# A nanobody against the hydrogenase maturation factor HypA

The surface this nanobody covers on HypA from Bacillota consists of one face of a helix, the short loop after it, and the strand at the end of the chain. All structures and binding outcomes here are computed predictions, and none comes from an assay.

Target sequence: MHEYPITEQIIKIAGDHCRKAHGSKVTKVSLVIGDYSGYVGESVQMYFDIISQDTICEGALVDITHVKPKLRCAKCGELFEKKPMTFDCPKCDGQGEPTEIGKEFYIESIEIE

Starting nanobody: QVQLVESGGGVVQPGRSLRLSCAASGFTDDWETMGWYRQAPGKQRELVASINLGSGSTNYADSVKGRFTISRDNSKNTMYLQMNSLKPEDTAVYYCARKALVDRERRIPLIYWGQGTQVTVSS

Numbering is sequential along each chain, rather than by an antibody scheme. At the start, binder residues I108 to W113, running from CDR3 into the framework, lie along target strand residues I107 to E113 and share backbone hydrogen bonds with them. Binder V102 rests on target H17 in the helix, while binder V2 and W31 meet the helix's end.

## CDR3 ahead of the paired strand

If the R106Y variant were made, would it lose grip on the target? Prediction: yes, its grip would loosen greatly. Binder R106 has no steady target contact, yet replacing its flexible, charged side chain with an aromatic one leaves no reliable bound arrangement. The contacts do not explain why.

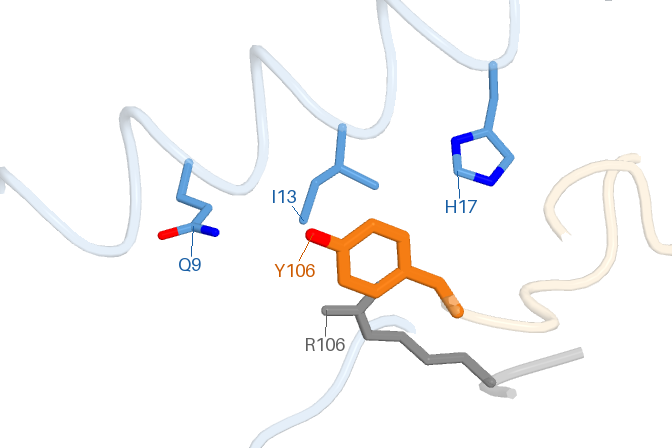
R106Y beside target Q9, I13 and H17, with the old side chain gray, the new one orange and target residues blue. Dashes in these pictures mark polar contacts in a single prediction; the discussion ignores those that don't recur across predictions.

Is the K99R variant worth synthesizing for tighter binding? Prediction: no, it probably binds far worse. Binder K99 makes no lasting contact with the target, and arginine keeps its positive charge. Even so, the nanobody can no longer be placed with confidence, and the starting design remains the running best.

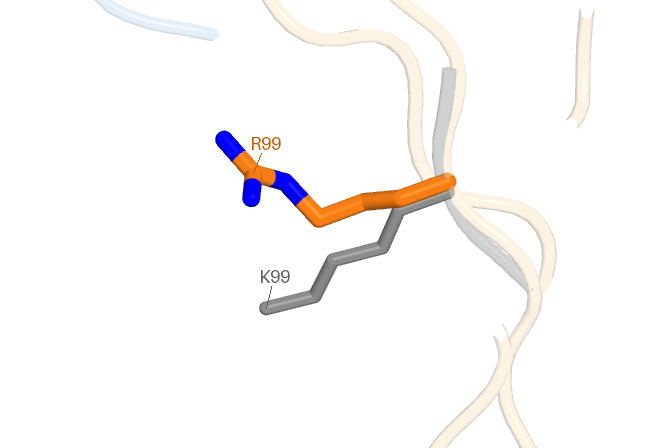
K99R, with no target residue close enough to be drawn.

## Along the target strand

How would P109T change the binder's engagement with the target? Prediction: it strengthens engagement, and becomes the running best. Both residues lie against target S109 and form a backbone hydrogen bond with target I110, but threonine adds another with target E108. Proline lacks a backbone NH, so supplying one plausibly extends the strand pairing.

Elsewhere, binder D103 now touches and hydrogen-bonds to target H17, and binder R106 settles on target I13, while binder V2 leaves target A21.

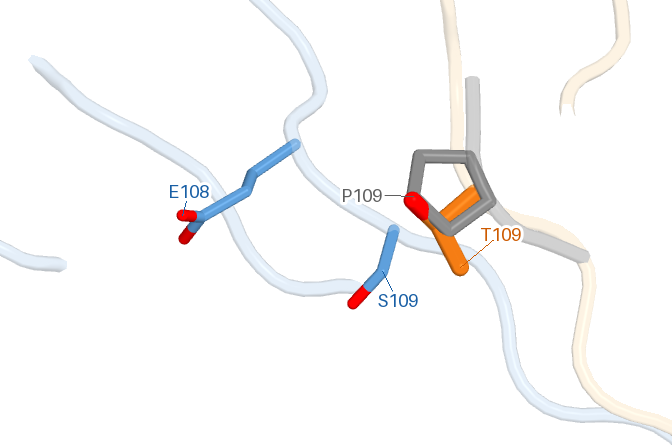
P109T beside target E108 and S109.

Is I111V an upgrade over the running best for binding? Prediction: no, it is a downgrade. Valine keeps isoleucine's backbone hydrogen bonds with target I110 and I112 and its contact with target E111. Having one carbon fewer may thin the packing, although the contacts show no difference.

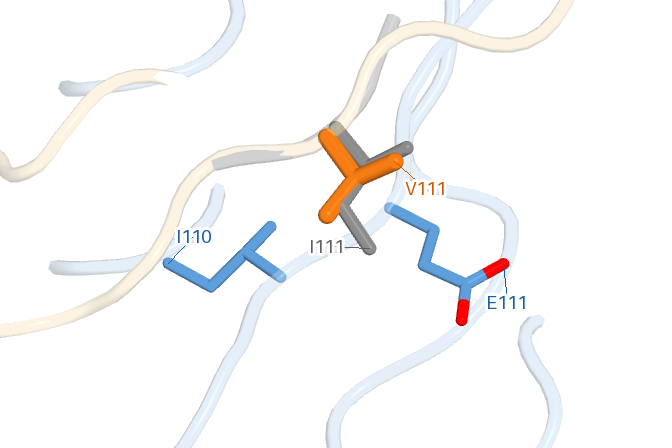
I111V beside target I110 and E111.

Would the I111L variant lose grip on the target? Prediction: yes, and by a wide margin. Leucine matches isoleucine in size, yet the well-defined strand pairing gives way to an uncertain placement. Isoleucine branches next to the backbone, a shape that favors strands, so this position may need both that branching and enough bulk.

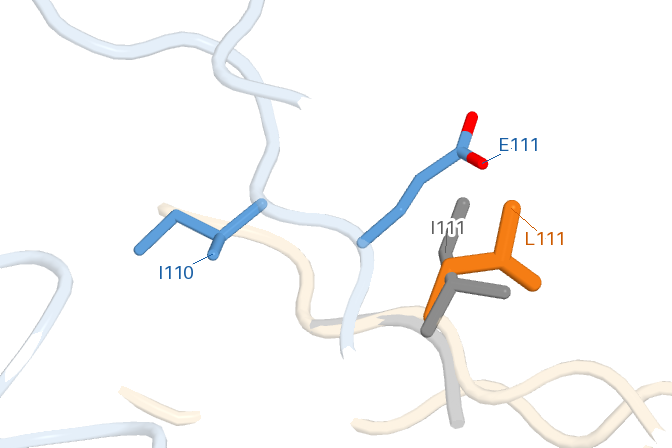
I111L beside target I110 and E111.

## CDR3 and the helix face

Is K99R+L101I worth synthesizing for tighter binding? Prediction: yes, it likely binds better, and both substitutions join the running best. Neither binder position contacts the target steadily, before or after, which suggests an effect on the loop's own shape. Neither substitution can take the credit: L101I is not tested alone, and K99R alone fared poorly in a design that still had P109.

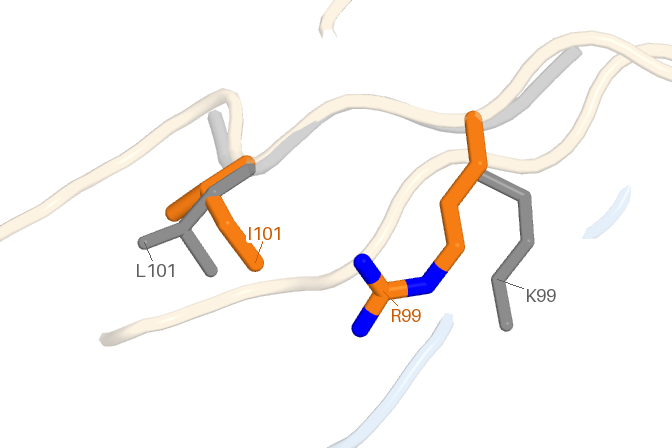
K99R+L101I, with no target residue close enough to be drawn.

How would R106L change engagement with the target? Prediction: it weakens engagement sharply. Binder R106 now lies against target I13, which leucine only grazes, and the backbone hydrogen bond between binder W113 and target I112 also disappears. Leucine is chemically suited to a nonpolar partner, but may lack arginine's reach.

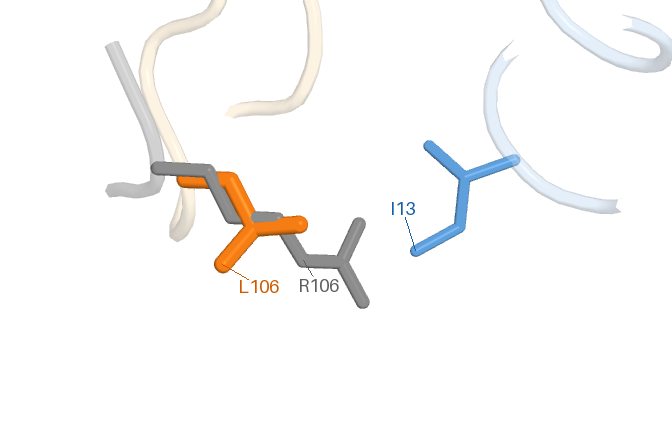
R106L beside target I13.

Is V102I an upgrade over the running best? Prediction: no, it is a large downgrade. Binder V102 sits against the ring of target H17, and with isoleucine no convincing complex emerges. The space beside the helix may be too snug for one more carbon.

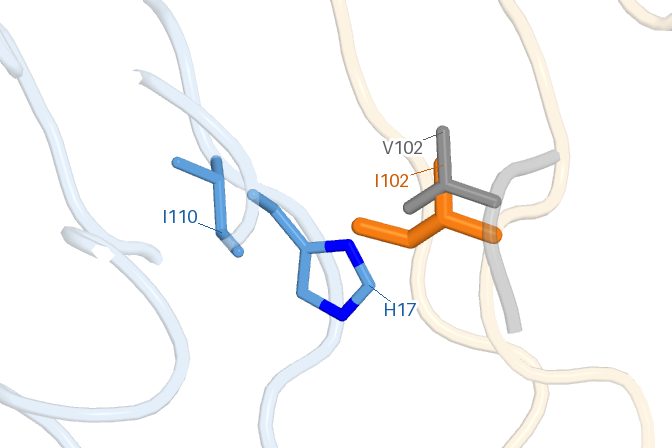
V102I beside target H17 and I110.

If V102N were made, would the binder lose grip? Prediction: yes, its grip would be far looser. Asparagine is close to valine in size, but puts a polar amide where a nonpolar group met target H17, and the binding geometry becomes uncertain. Together, the two trials suggest that both size and nonpolar character matter here.

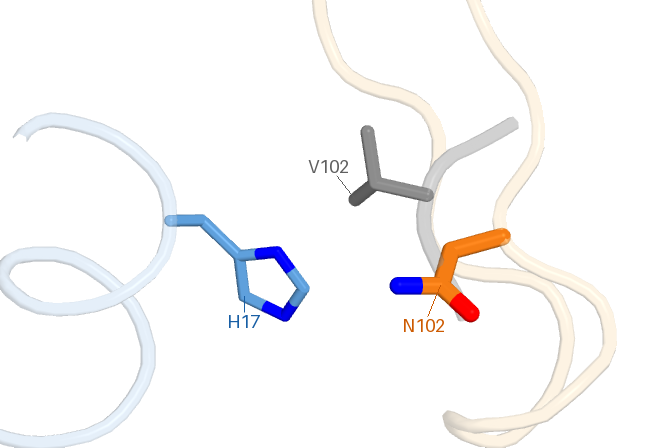
V102N beside target H17.

Is R106V worth making for tighter binding? Prediction: no, it probably binds much worse. The short valine loses arginine's contact with target I13 and finds no steady replacement. Reach may be only part of the reason, since tyrosine fared poorly before that contact existed. Arginine's charge could also support the loop.

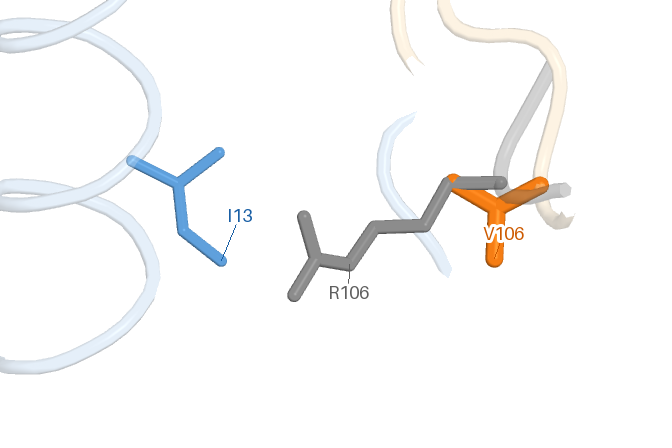
R106V beside target I13.

## Where helix, loop and strand meet

What would Y112H do to engagement with the target? Prediction: it strengthens engagement, and is carried forward. Histidine lies against target I112 and E113, just as tyrosine does. The gains appear at the binder's N-terminus: Q1 touches target S24 and hydrogen-bonds to its backbone, and binder V2 forms a backbone hydrogen bond with target H22. The smaller ring may let this end of the nanobody settle closer.

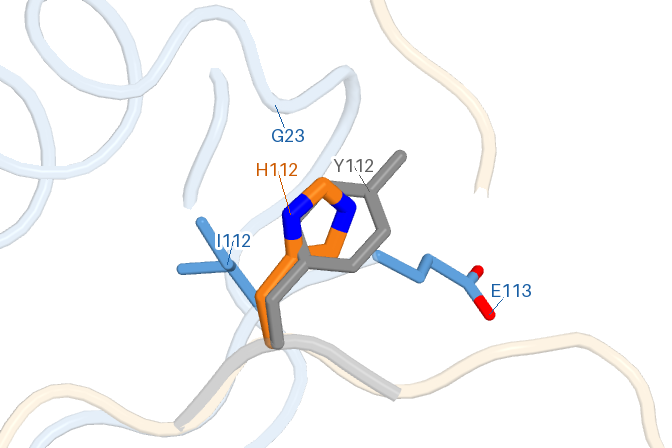
Y112H beside target G23, I112 and E113.

Is D103Q an upgrade for binding? Prediction: no, it is a sideways move, and the running best keeps D103. Aspartate touches and hydrogen-bonds to target H17, whereas glutamine only brushes target I13 and H17. Binder Q1 also loses its hydrogen bond to target S24, and binder R106 its contact with target I13. These contacts therefore seem dispensable here, another hint that R106 does more than touch the helix.

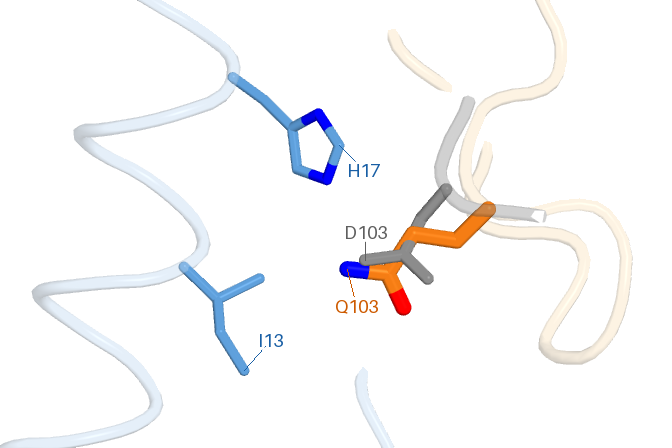
D103Q beside target I13 and H17.

Would the L110F variant lose grip on the target? Prediction: yes, its grip would loosen greatly. Binder L110 nestles against target I110 and I112, a match of aliphatic side chains. With phenylalanine the nanobody has no dependable placement, perhaps because the rigid ring cannot fit between strand and helix.

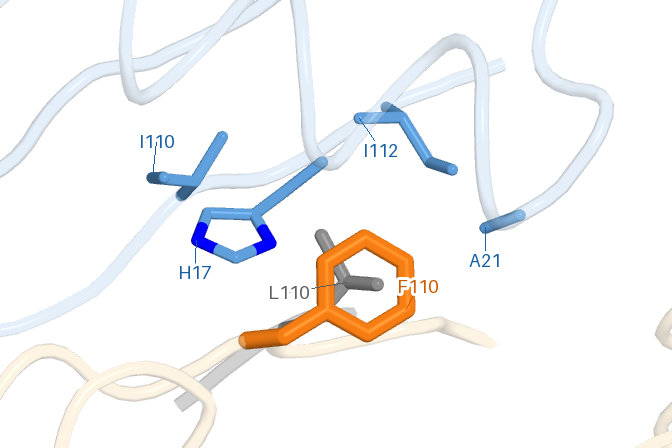
L110F among target H17, A21, I110 and I112.

## The paired strand and the bases of the loops

Is I111V worth synthesizing now that the running best also carries K99R+L101I+Y112H? Prediction: no, it probably binds far worse. The nanobody shifts, and valine meets target Y106 in place of isoleucine's backbone bonds to target I110 and I112 and contact with E111. Binder L110 gains target H17, but binder Q1 leaves target S24 and binder V2 loses its hydrogen bond to target H22. The same substitution costs more in this background.

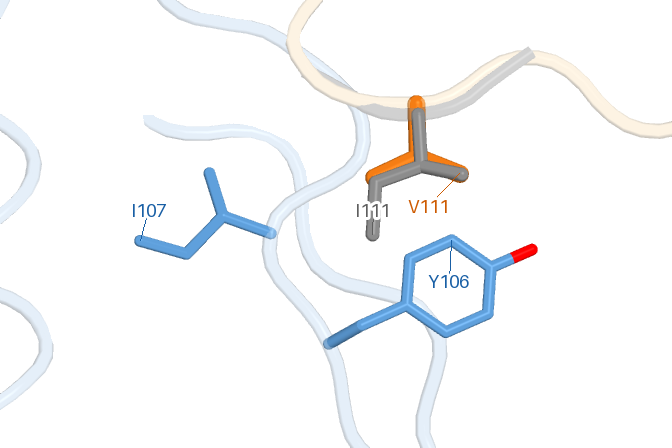
I111V beside target Y106 and I107, with the old binder laid onto the new pose.

How would T109K change engagement? Prediction: it weakens engagement severely. Binder T109 pairs with the backbone of target E108 and I110 and touches S109, while the lysine variant has no clear position on the target. Lysine still has a backbone NH, and its charge might seem to suit the acidic strand, so the contacts offer no explanation.

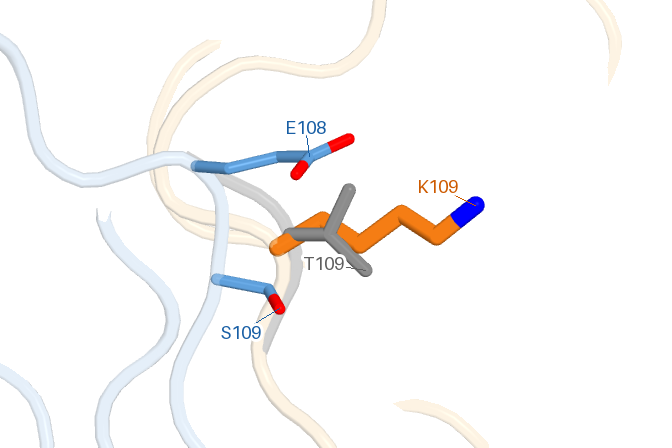
T109K beside target E108 and S109.

Is F27L+R98G an upgrade over the running best? Prediction: no, it is a steep downgrade. Binder F27 in CDR1 has no steady target contact and binder R98 only skims target A21, yet the variant yields no trustworthy complex. Losing an aromatic ring and adding a flexible glycine may unsettle the loops, but the two effects cannot be separated.

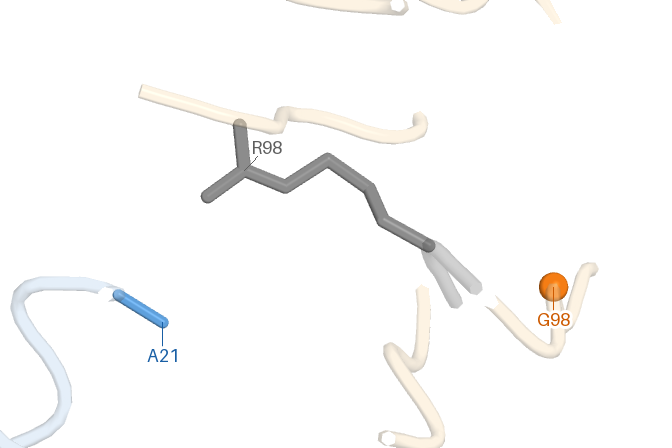
R98G beside target A21.

If L110Y were made, would the binder lose grip? Prediction: yes, by a large margin. Tyrosine brings a ring and a polar hydroxyl to the spot where leucine meets target I110 and I112, and the bound arrangement becomes uncertain. Since phenylalanine behaves similarly, the ring's bulk is a likelier cause than the hydroxyl.

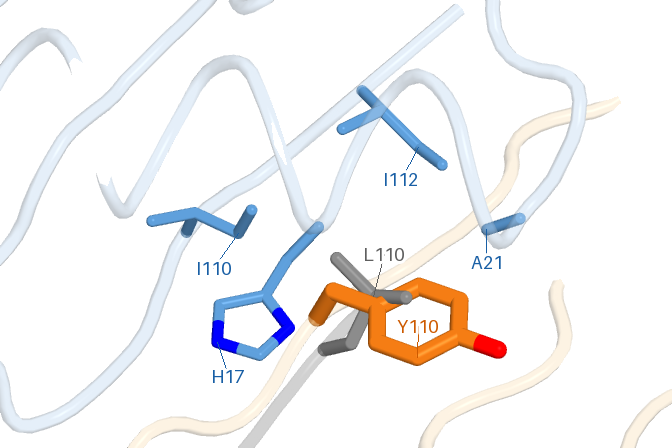
L110Y among target H17, A21, I110 and I112.

Is F27M worth synthesizing for tighter binding? Prediction: probably not, as binding looks about the same, and F27 stays. Neither side chain holds a contact with the target, though binder Q1 loses its hydrogen bond to target S24. Methionine may be an adequate nonpolar substitute within the nanobody.

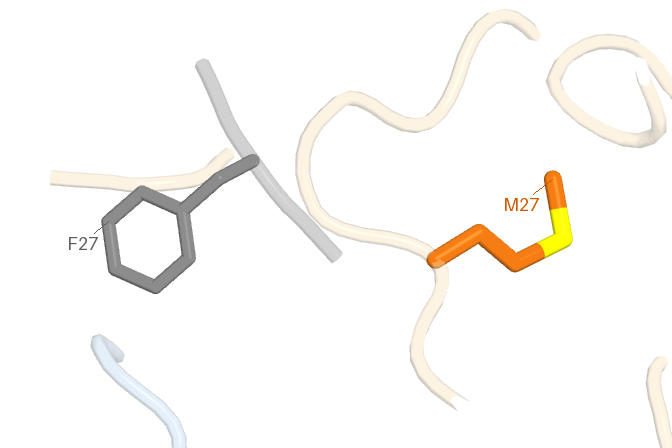
F27M, with the old binder laid onto the new pose and no target residue close enough to be drawn.

How would T109E change the binder's engagement? Prediction: it strengthens engagement, and becomes the running best. Glutamate keeps threonine's backbone hydrogen bonds with target E108 and I110 and its contact with target S109, so the contacts leave the gain unexplained. The contrast with lysine suggests that charge matters, although simple attraction to target E108 would favor the opposite order.

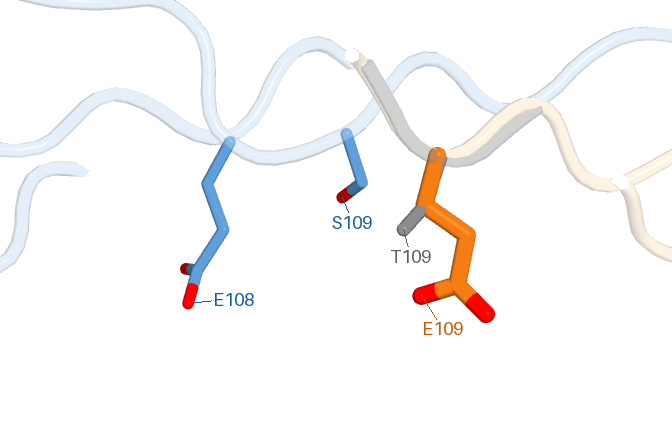
T109E beside target E108 and S109.

## The whole interface

The best design overall carries K99R+L101I+P109E+Y112H. It is predicted to bind far better than the starting nanobody, and its interface is modelled with confidence.

Final nanobody: QVQLVESGGGVVQPGRSLRLSCAASGFTDDWETMGWYRQAPGKQRELVASINLGSGSTNYADSVKGRFTISRDNSKNTMYLQMNSLKPEDTAVYYCARRAIVDRERRIELIHWGQGTQVTVSS

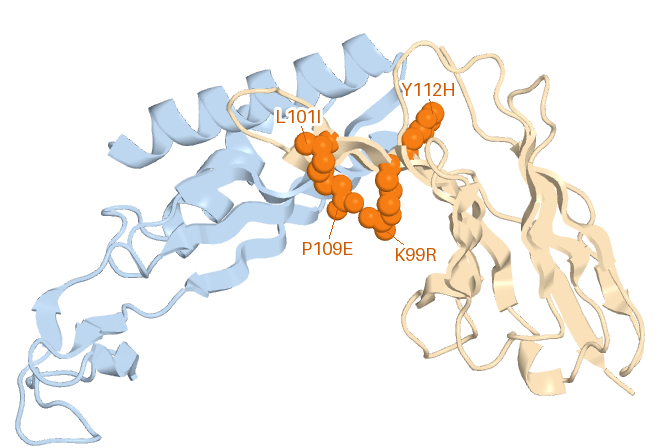
The final complex, with the target pale blue, the binder pale orange and side chains that differ from the start as orange spheres.

What does this target want from a binder? The predictions favor a strand that pairs with its own, through backbone hydrogen bonds from binder positions 109, 111 and 113 to target E108, I110 and I112. Among the residues tried, they prefer glutamate at 109, with threonine next, leucine at 110, isoleucine at 111 and histidine at 112. Binder I108 and W113 flank this stretch, though neither is varied.

Against the helix, the predictions favor a small nonpolar valine at binder position 102 and a long, charged arginine at 106, while 103 accepts aspartate or glutamine. Away from the target, binder R99 and I101 are favored as a pair. The choices to avoid, on these predictions, are proline or lysine at 109, aromatic rings at 110, valine or leucine at 111, larger or polar residues at 102, hydrophobic replacements at 106, and the combination F27L+R98G.